Designing a nanobody against a DUF4440 protein

The target is a DUF4440 domain-containing protein from Bacteroidota.

Target sequence: MKKTIYLYAFLGLFTACVQAQSNTDKKNIETGVGALYAAMVARDGAALQKLTDDKLTYGHSSGTLENKEEYIEAVLKGPFDFFSILPEDQTIAISGDVGIVRHIFVAKGTNDGKDADVRIGVMMTWQKKNNEWRLLARQAYKLM

Starting nanobody, numbered sequentially along the chain: EVQLVESGGGLVQAGGSLRLSCVASGIDLSKIMNAWYRQPPGNERDWVATIVRTTTEYADSVKGRFTVSRDNAKNTLYLQMNSLEPEDTATYYCWDGRSRIWGQGTLVTVSS

Predicted starting complex, target first:
Amino acid sequence: MKKTIYLYAFLGLFTACVQAQSNTDKKNIETGVGALYAAMVARDGAALQKLTDDKLTYGHSSGTLENKEEYIEAVLKGPFDFFSILPEDQTIAISGDVGIVRHIFVAKGTNDGKDADVRIGVMMTWQKKNNEWRLLARQAYKLM
Amino acid sequence: EVQLVESGGGLVQAGGSLRLSCVASGIDLSKIMNAWYRQPPGNERDWVATIVRTTTEYADSVKGRFTVSRDNAKNTLYLQMNSLEPEDTATYYCWDGRSRIWGQGTLVTVSS
């Protein structure tokens, strides 16, 4: 009886600690997504460098796949010029040092100087290294 | 012509509060991303906060202390700064995602 009670109390304390870390990780990834989209709108290459892993793969809904350098170049010099990017209906699942983000990417901007609205699905993989979260992978997909 | 005019900076003691304003003309702030940046003396500009529609995001260094908001009727962006620290000393700029024009900035000095 008493040994069983101590076991449940110990497991309860351990579970509460894991939940608190998971909530902190979700908040840090939310901040990272916001900072990433602010950097994309601002065409802030230095911020994009800090927010992305060196092994980044960045997939577009067209099927085009970019590495980190290609993604940053496309943001800085590409034909899309974003005025705003909003992650709608975002969910974040934490598994250890990996975070899976899903949301609807809602953006306004221009494409080659012509007004363009974007609404696509997005899945991201964020990875924690040295207590910092960085974007490791992003895939966009068309919505029906 | 798009103009962004920041105001509300000044000298404040650590732990104090300030509210910055950015009045926009020539552009409708409600339809685009708006942001606050700051440039500490001798350093590069740093992102502080963003608002898109009603969604806000903050840099880790200011989260919980600063609040960005917008009054669409006045076409004005605000930054409420509480629990100010000497490290918050900087020239503060508003910025919008369409024009990418910087205002003149407003200096905030936090003394210990």
């Amino acid at each position: 009886m008493k040994k069983t009670i101590y076991l449940y109390a110990f497991l309860g304390l351990f579970t509460a600690c894991v939940q608190a870390q998971s909530n902190t990780d979700k908040k840090n990834i939310e901040t990272g997504v916001g900072a990433l989209y602010a950097a994309m709108v601002a065409r802030d290459g230095a911020a994009l460098q800090k927010l992305t892993d060196d092994k980044l793969t960045y997939g577009h809904s067209s099927g085009t796949l970019e590495n980190k350098e290609e993604y940053i170049e496309a943001v800085l010099k590409g034909p899309f010029d974003f005025f705003s990017i909003l992650p709608e209906d975002q969910t974040i699942a934490i598994s250890g040092d990996v975070g899976i983000v899903r949301h609807i990417f809602v953006a306004k901007g221009t494409n080659d100087g012509k007004d363009a609205d974007v609404r696509i699905g997005v899945m991201m993989t964020w990875q924690k290294k040295n207590n910092e979260w960085r974007l490791l992978a992003r895939q966009a997909y068309k919505l029906m | 012509e798009v103009q962004l005019v920041e105001s509300g900076g000044g000298l404040v003691q650590a732990g104090g509060s300030l509210r910055l304003s950015c009045v926009a003309s020539g552009i409708d702030l409600s339809k685009i991303m708006n942001a606050w940046y700051r440039q500490p003396p001798g350093n590069e500009r740093d992102w502080v906060a963003t608002i898109v529609r009603t969604t806000t995001e903050y840099a880790d260094s200011v989260k919980g202390r600063f609040t960005v908001s917008r009054d669409n009727a006045k076409n004005t962006l605000y930054l409420q700064m509480n629990s100010l620290e000497p490290e918050d000393t900087a020239t503060y700029y508003c910025w919008d995602g369409r024009s990418r024009i910087w205002g003149q900035g407003t200096l905030v000095t936090v003394s210990s």

Every structure and outcome here comes from computation rather than measurement.

Q: What happens when the nanobody takes K31W in CDR1 and V52R in CDR2?

A: The pair is predicted to weaken binding. Originally, K31 grazes the target's K108 and V52 rests against its L86; the variant cannot be placed reliably. A charged arginine may suit that leucine poorly, but either replacement could be responsible. The starting design remains the incumbent, the best so far and the basis for the next round.

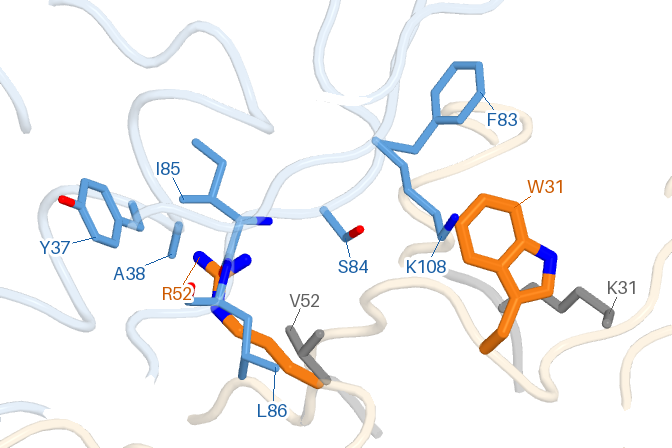
V52R and K31W are overlaid on the earlier pose near target L86 and K108, with old side chains gray, new ones orange and target residues blue. Dashes in these pictures mark polar contacts in a single prediction; the text goes by what most predictions agree on, which may be fewer bonds.

Q: How does T50Q in CDR2 fare?

A: It is expected to reduce affinity. T50 only brushes target A38, and with glutamine no dependable binding arrangement emerges. The longer polar side chain may lack room beside the target helix.

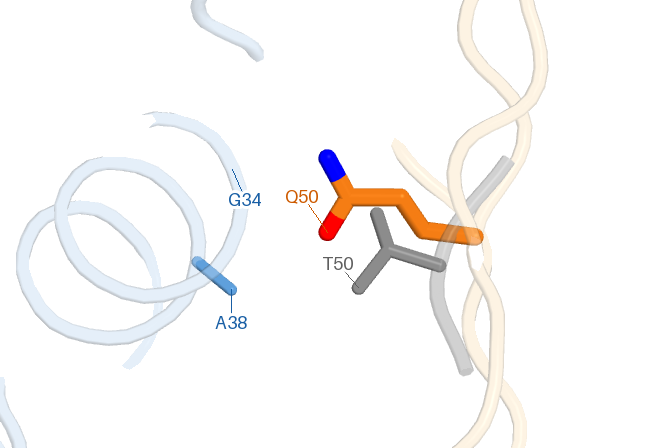
T50Q is shown with target G34 and A38.

Q: What about V52I in CDR2 with G97T in CDR3?

A: Together they are predicted to destabilize the complex. V52 meets target L86, while G97 skims target V41, F82 and F83. Both replacements add bulk, so crowding is plausible, though the variant's placement is too uncertain to tell.

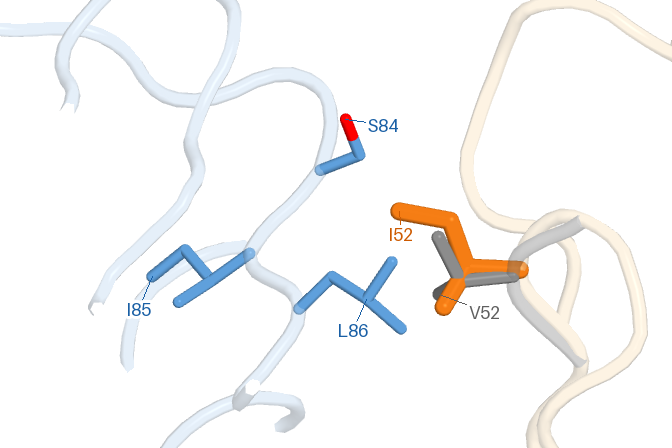
V52I is overlaid on the earlier pose beside target S84, I85 and L86.

Q: What comes of M33Q in CDR1 plus R98K in CDR3?

A: This round is predicted to diminish binding. M33 nestles against target A38, V41 and S84, and R98 lies against target F83. The new contacts are uncertain, but glutamine brings polarity to a largely nonpolar spot and lysine lacks arginine's flat end. Either could matter.

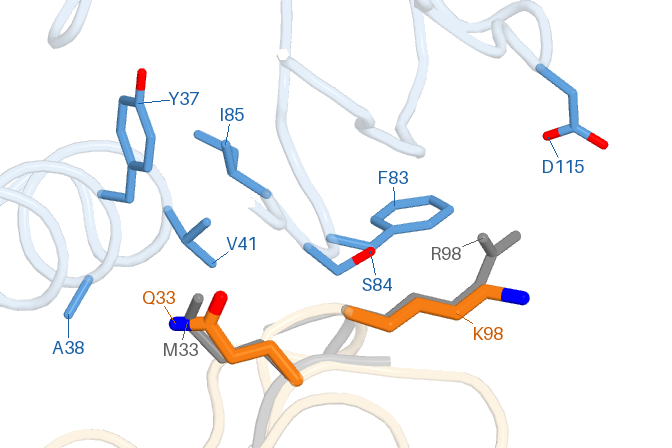
M33Q and R98K appear with target residues including A38, V41, F83 and S84.

Q: What does E57D in CDR2 do?

A: It is predicted to weaken binding. E57 lies against target G34, and the variant has no trustworthy pose. Aspartate keeps the charge but is one carbon shorter, so it may cover that glycine less well.

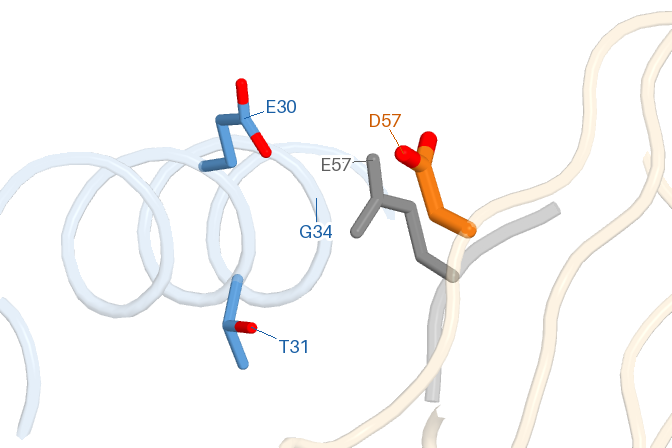
E57D is shown with target E30, T31 and G34.

Q: How does I32Y in CDR1 fare?

A: It is predicted to strengthen binding, and joins the incumbent. Isoleucine only grazes target F83 and S84, whereas tyrosine settles against F83. Its broad ring probably makes a better partner for the phenylalanine.

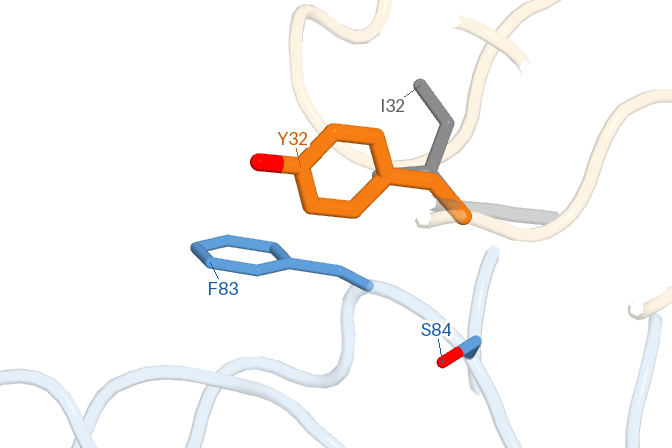
I32Y is shown with target F83 and S84.

Q: What follows from combining E57Q and G97V?

A: The combination is expected to reduce affinity sharply. In the incumbent, E57 touches target E30 and G34, and G97 skims target V41, F82 and F83. The variant cannot be positioned with confidence, and the effects of lost charge and added bulk cannot be separated.

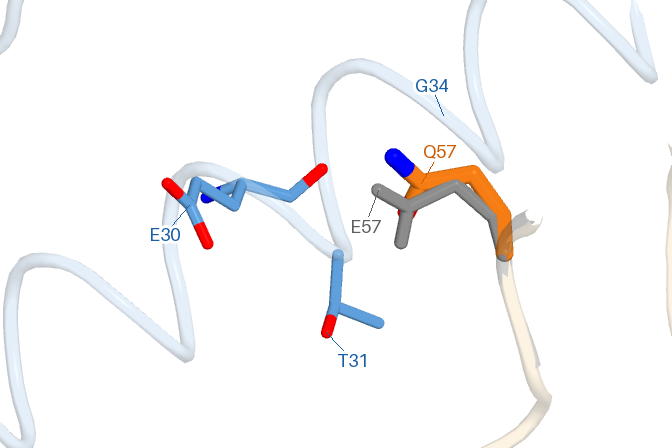
E57Q is overlaid on the earlier pose near target E30, T31 and G34.

Q: What does M33V do?

A: It is predicted to destabilize the complex severely. Besides touching target A38, V41 and S84, M33 makes a backbone hydrogen bond with target F83. Valine yields no reliable pose; although nonpolar, it may be too short and branched to reach the same patch.

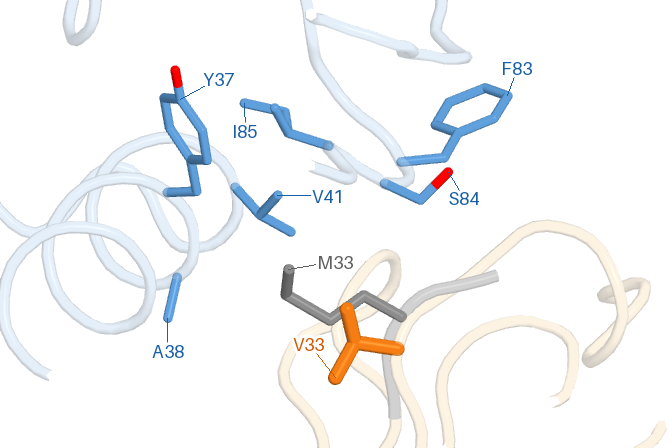
M33V appears with target residues including A38, V41, F83 and S84.

Q: And M33Y at the same position?

A: Tyrosine is predicted to weaken binding greatly. Methionine's contacts with target A38, V41 and S84 give way to an uncertain placement. A rigid ring may not follow the surface as a flexible chain does.

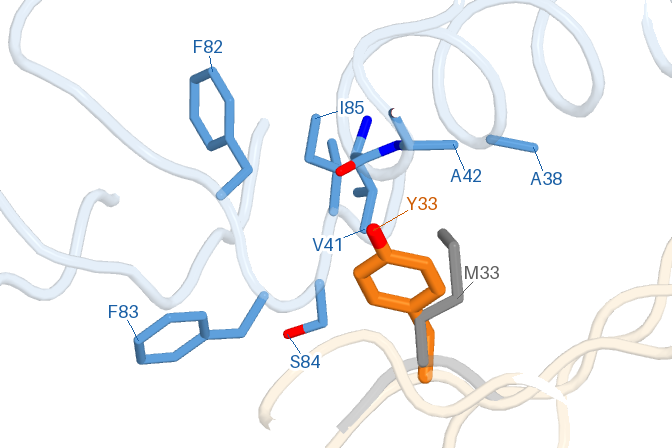
M33Y is overlaid on the earlier pose near target A38, V41, F83 and S84.

Q: What is the effect of Y32L?

A: It is predicted to diminish binding markedly. Y32 rests on target F83, while the leucine variant finds no convincing pose. Since isoleucine also trails tyrosine, hydrophobicity alone seems insufficient here.

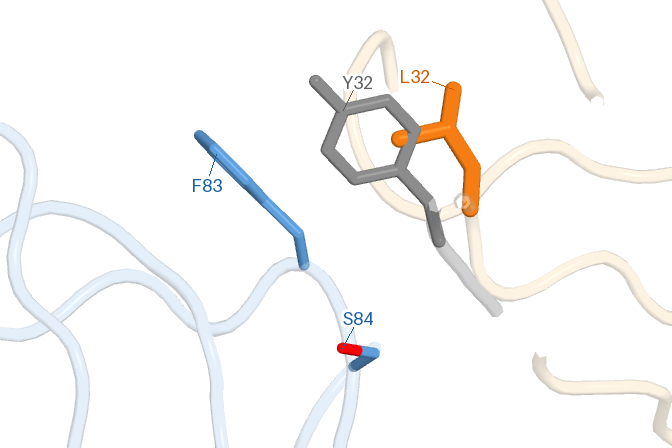
Y32L is shown with target F83 and S84.

Q: How does R98S fare?

A: Serine is expected to reduce affinity substantially. Arginine's long side chain lies against target F83, which serine is probably too small to cover, though the variant's own contacts are unclear.

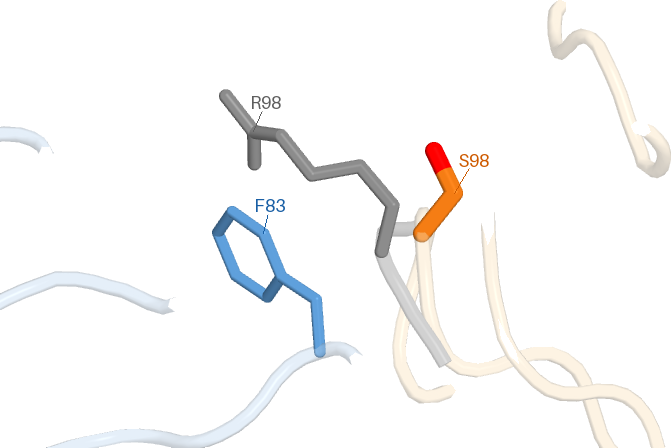
R98S is shown with target F83.

Q: What about G97N?

A: It is predicted to destabilize the complex greatly. Glycine sits close to target V41, F82 and F83, and asparagine leaves the docking uncertain. The loop may need glycine's small size or backbone freedom, consistent with the paired rounds containing threonine and valine.

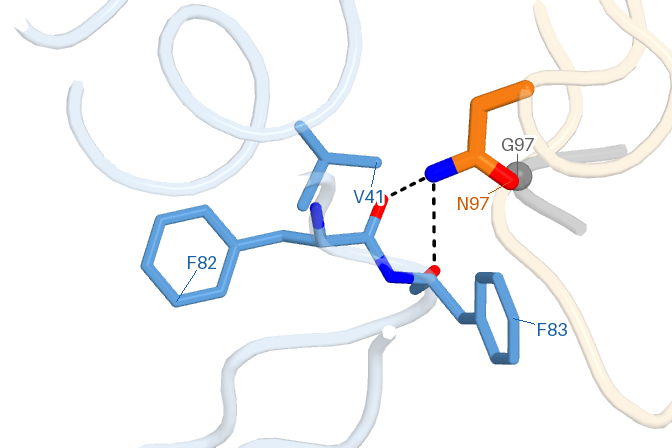
G97N is shown with target V41, F82 and F83.

Q: What does A59W in CDR2 do?

A: It is predicted to boost binding, and is carried forward alongside Y32. Alanine makes no persistent target contact, whereas tryptophan reaches target T31. The large ring probably helps by covering more of the helix.

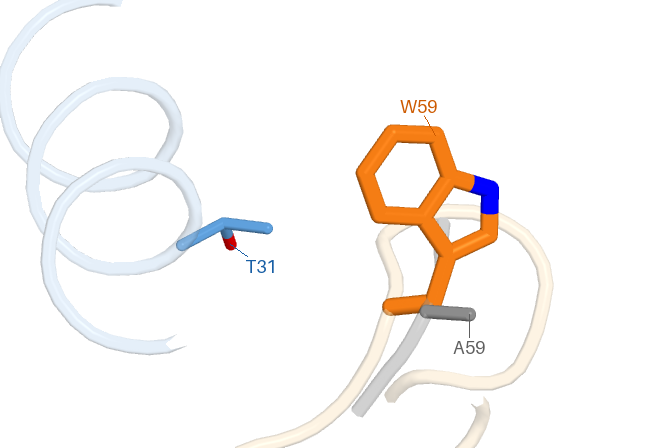
A59W is shown with target T31.

Q: What happens with E57F and Y58R together in CDR2?

A: They are expected to enhance affinity greatly, and both enter the incumbent. E57 touches target E30, T31 and G34; F57 instead lies against target G34 and P87. Where Y58 merely brushes target T31, R58 forms a backbone hydrogen bond with it. Elsewhere, binder M33 gains target I85, and binder S61 meets target K27 and hydrogen bonds to target T31, while binder K63 loses its bond to that threonine.

A ring plausibly suits the glycine and proline surface better than an acid beside target E30 does, but neither replacement is tested alone.

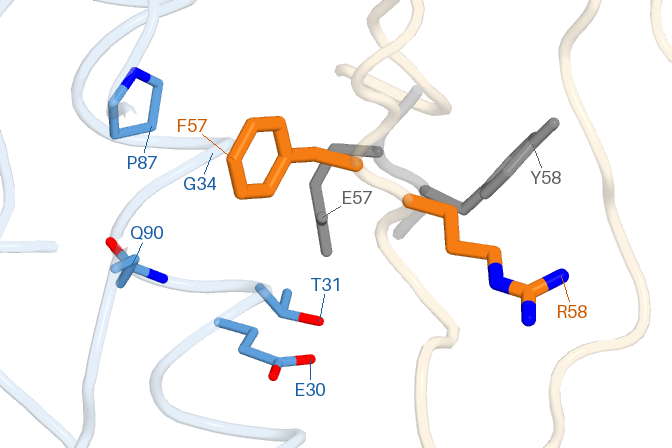
E57F and Y58R appear with target E30, T31, G34, P87 and Q90.

Q: How do K31L and R98I fare together?

A: They are predicted to weaken binding considerably. Leucine gives up K31's faint touch on target K108, isoleucine still meets target F83 as arginine does, and binder S61 loses target K27. These modest shifts do not readily explain so large a drop.

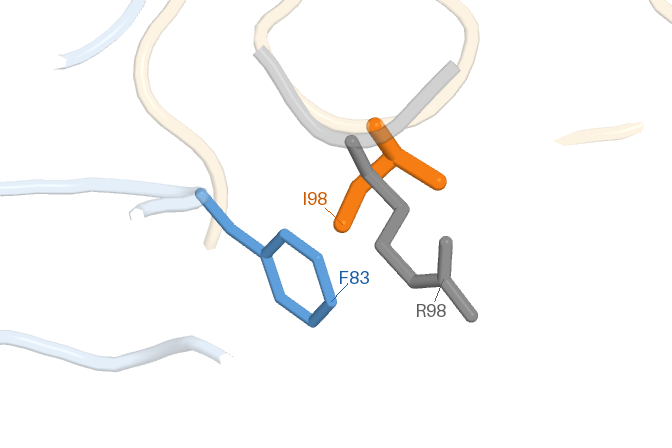
R98I is shown with target F83.

Q: What comes of R100N in CDR3?

A: It is predicted to diminish binding sharply. Despite the like charge of target R43 nearby, R100 forms a salt bridge with target D81 and hydrogen bonds to the backbone of target V41 and F82. Short, neutral asparagine holds none of these, which likely explains the result. Other contacts shift too: binder M33 trades target I85 for Y37 and A38, binder W47 gains target T31, and binder S61 loses target K27.

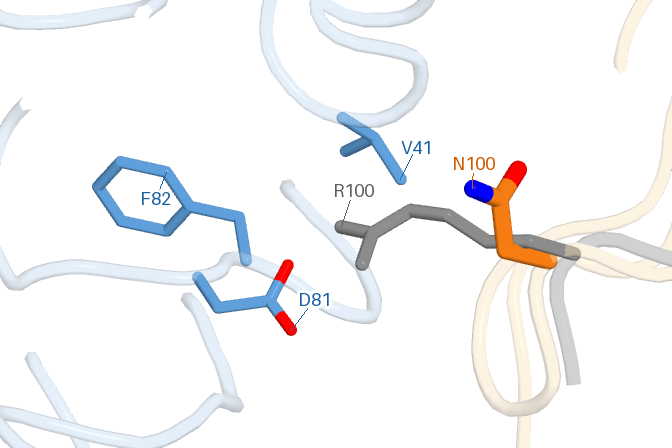
R100N is shown with target V41, D81 and F82.

Q: What does M33F do?

A: It is predicted to destabilize the complex substantially. Phenylalanine keeps methionine's contacts with target V41, S84 and I85 and adds Y37 and A38. However, the binder loses R53's salt bridge to target E88, T55's contact with target L86 and R58's hydrogen bond to target T31. The ring may gain local contact at the cost of displacing CDR2.

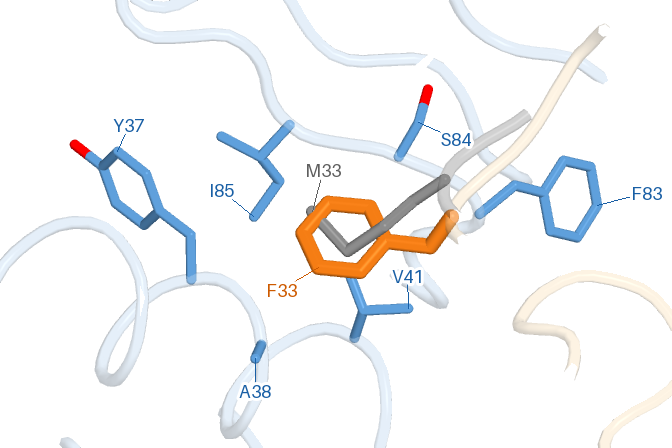
M33F appears with target residues including Y37, A38, V41, S84 and I85.

Q: What about T55A in CDR2?

A: Predicted binding is essentially unchanged, so the incumbent keeps threonine. T55 rests against target L86, which alanine only grazes. That contact seems dispensable, perhaps because binder V52 and R53 also cover the leucine.

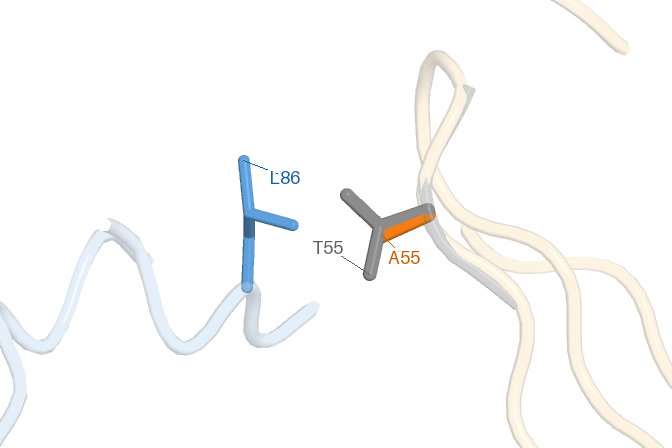
T55A is shown with target L86.

The best design overall carries I32Y, E57F, Y58R and A59W, and is predicted to bind far more strongly than the start, with a confidently modelled interface.

Final sequence: EVQLVESGGGLVQAGGSLRLSCVASGIDLSKYMNAWYRQPPGNERDWVATIVRTTTFRWDSVKGRFTVSRDNAKNTLYLQMNSLEPEDTATYYCWDGRSRIWGQGTLVTVSS

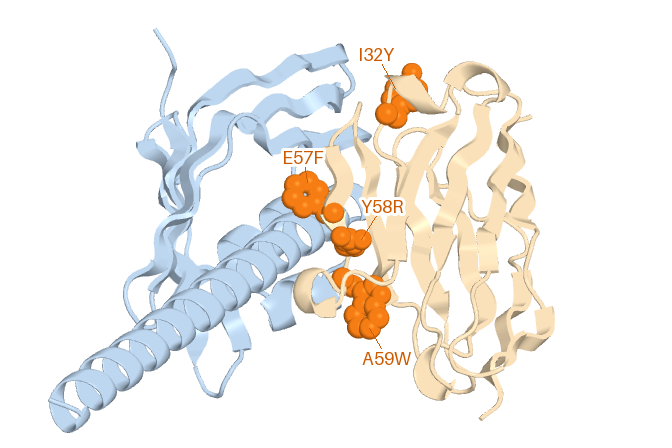
The final complex shows the target in pale blue and the binder in pale orange, with side chains that differ from the start as orange spheres.

The predictions favor a binder that covers the target's helix and strand with well-fitted, largely nonpolar contacts. In CDR1, that means an aromatic Y32 against target F83 and a flexible M33 against target V41, S84 and I85. In CDR3, they favor a tiny G97, a long R98 on target F83, and R100 reaching target D81 and the nearby backbone. Binder W47 and W95 also cover the helix, though neither is varied.

In CDR2, the predictions favor F57 and R58 as a pair, meeting target G34, P87 and T31, while binder V52 and R53 hold target L86 and R53 pairs with target E88. Binder W59 helps when introduced, although its contact with target T31 is not evident in the final interface, and position 55 tolerates alanine. The changes to avoid are enlarging G97, shortening R98 or R100, making Y32 aliphatic, and exchanging M33 for a short branched residue or a ring, even one that touches more of the target.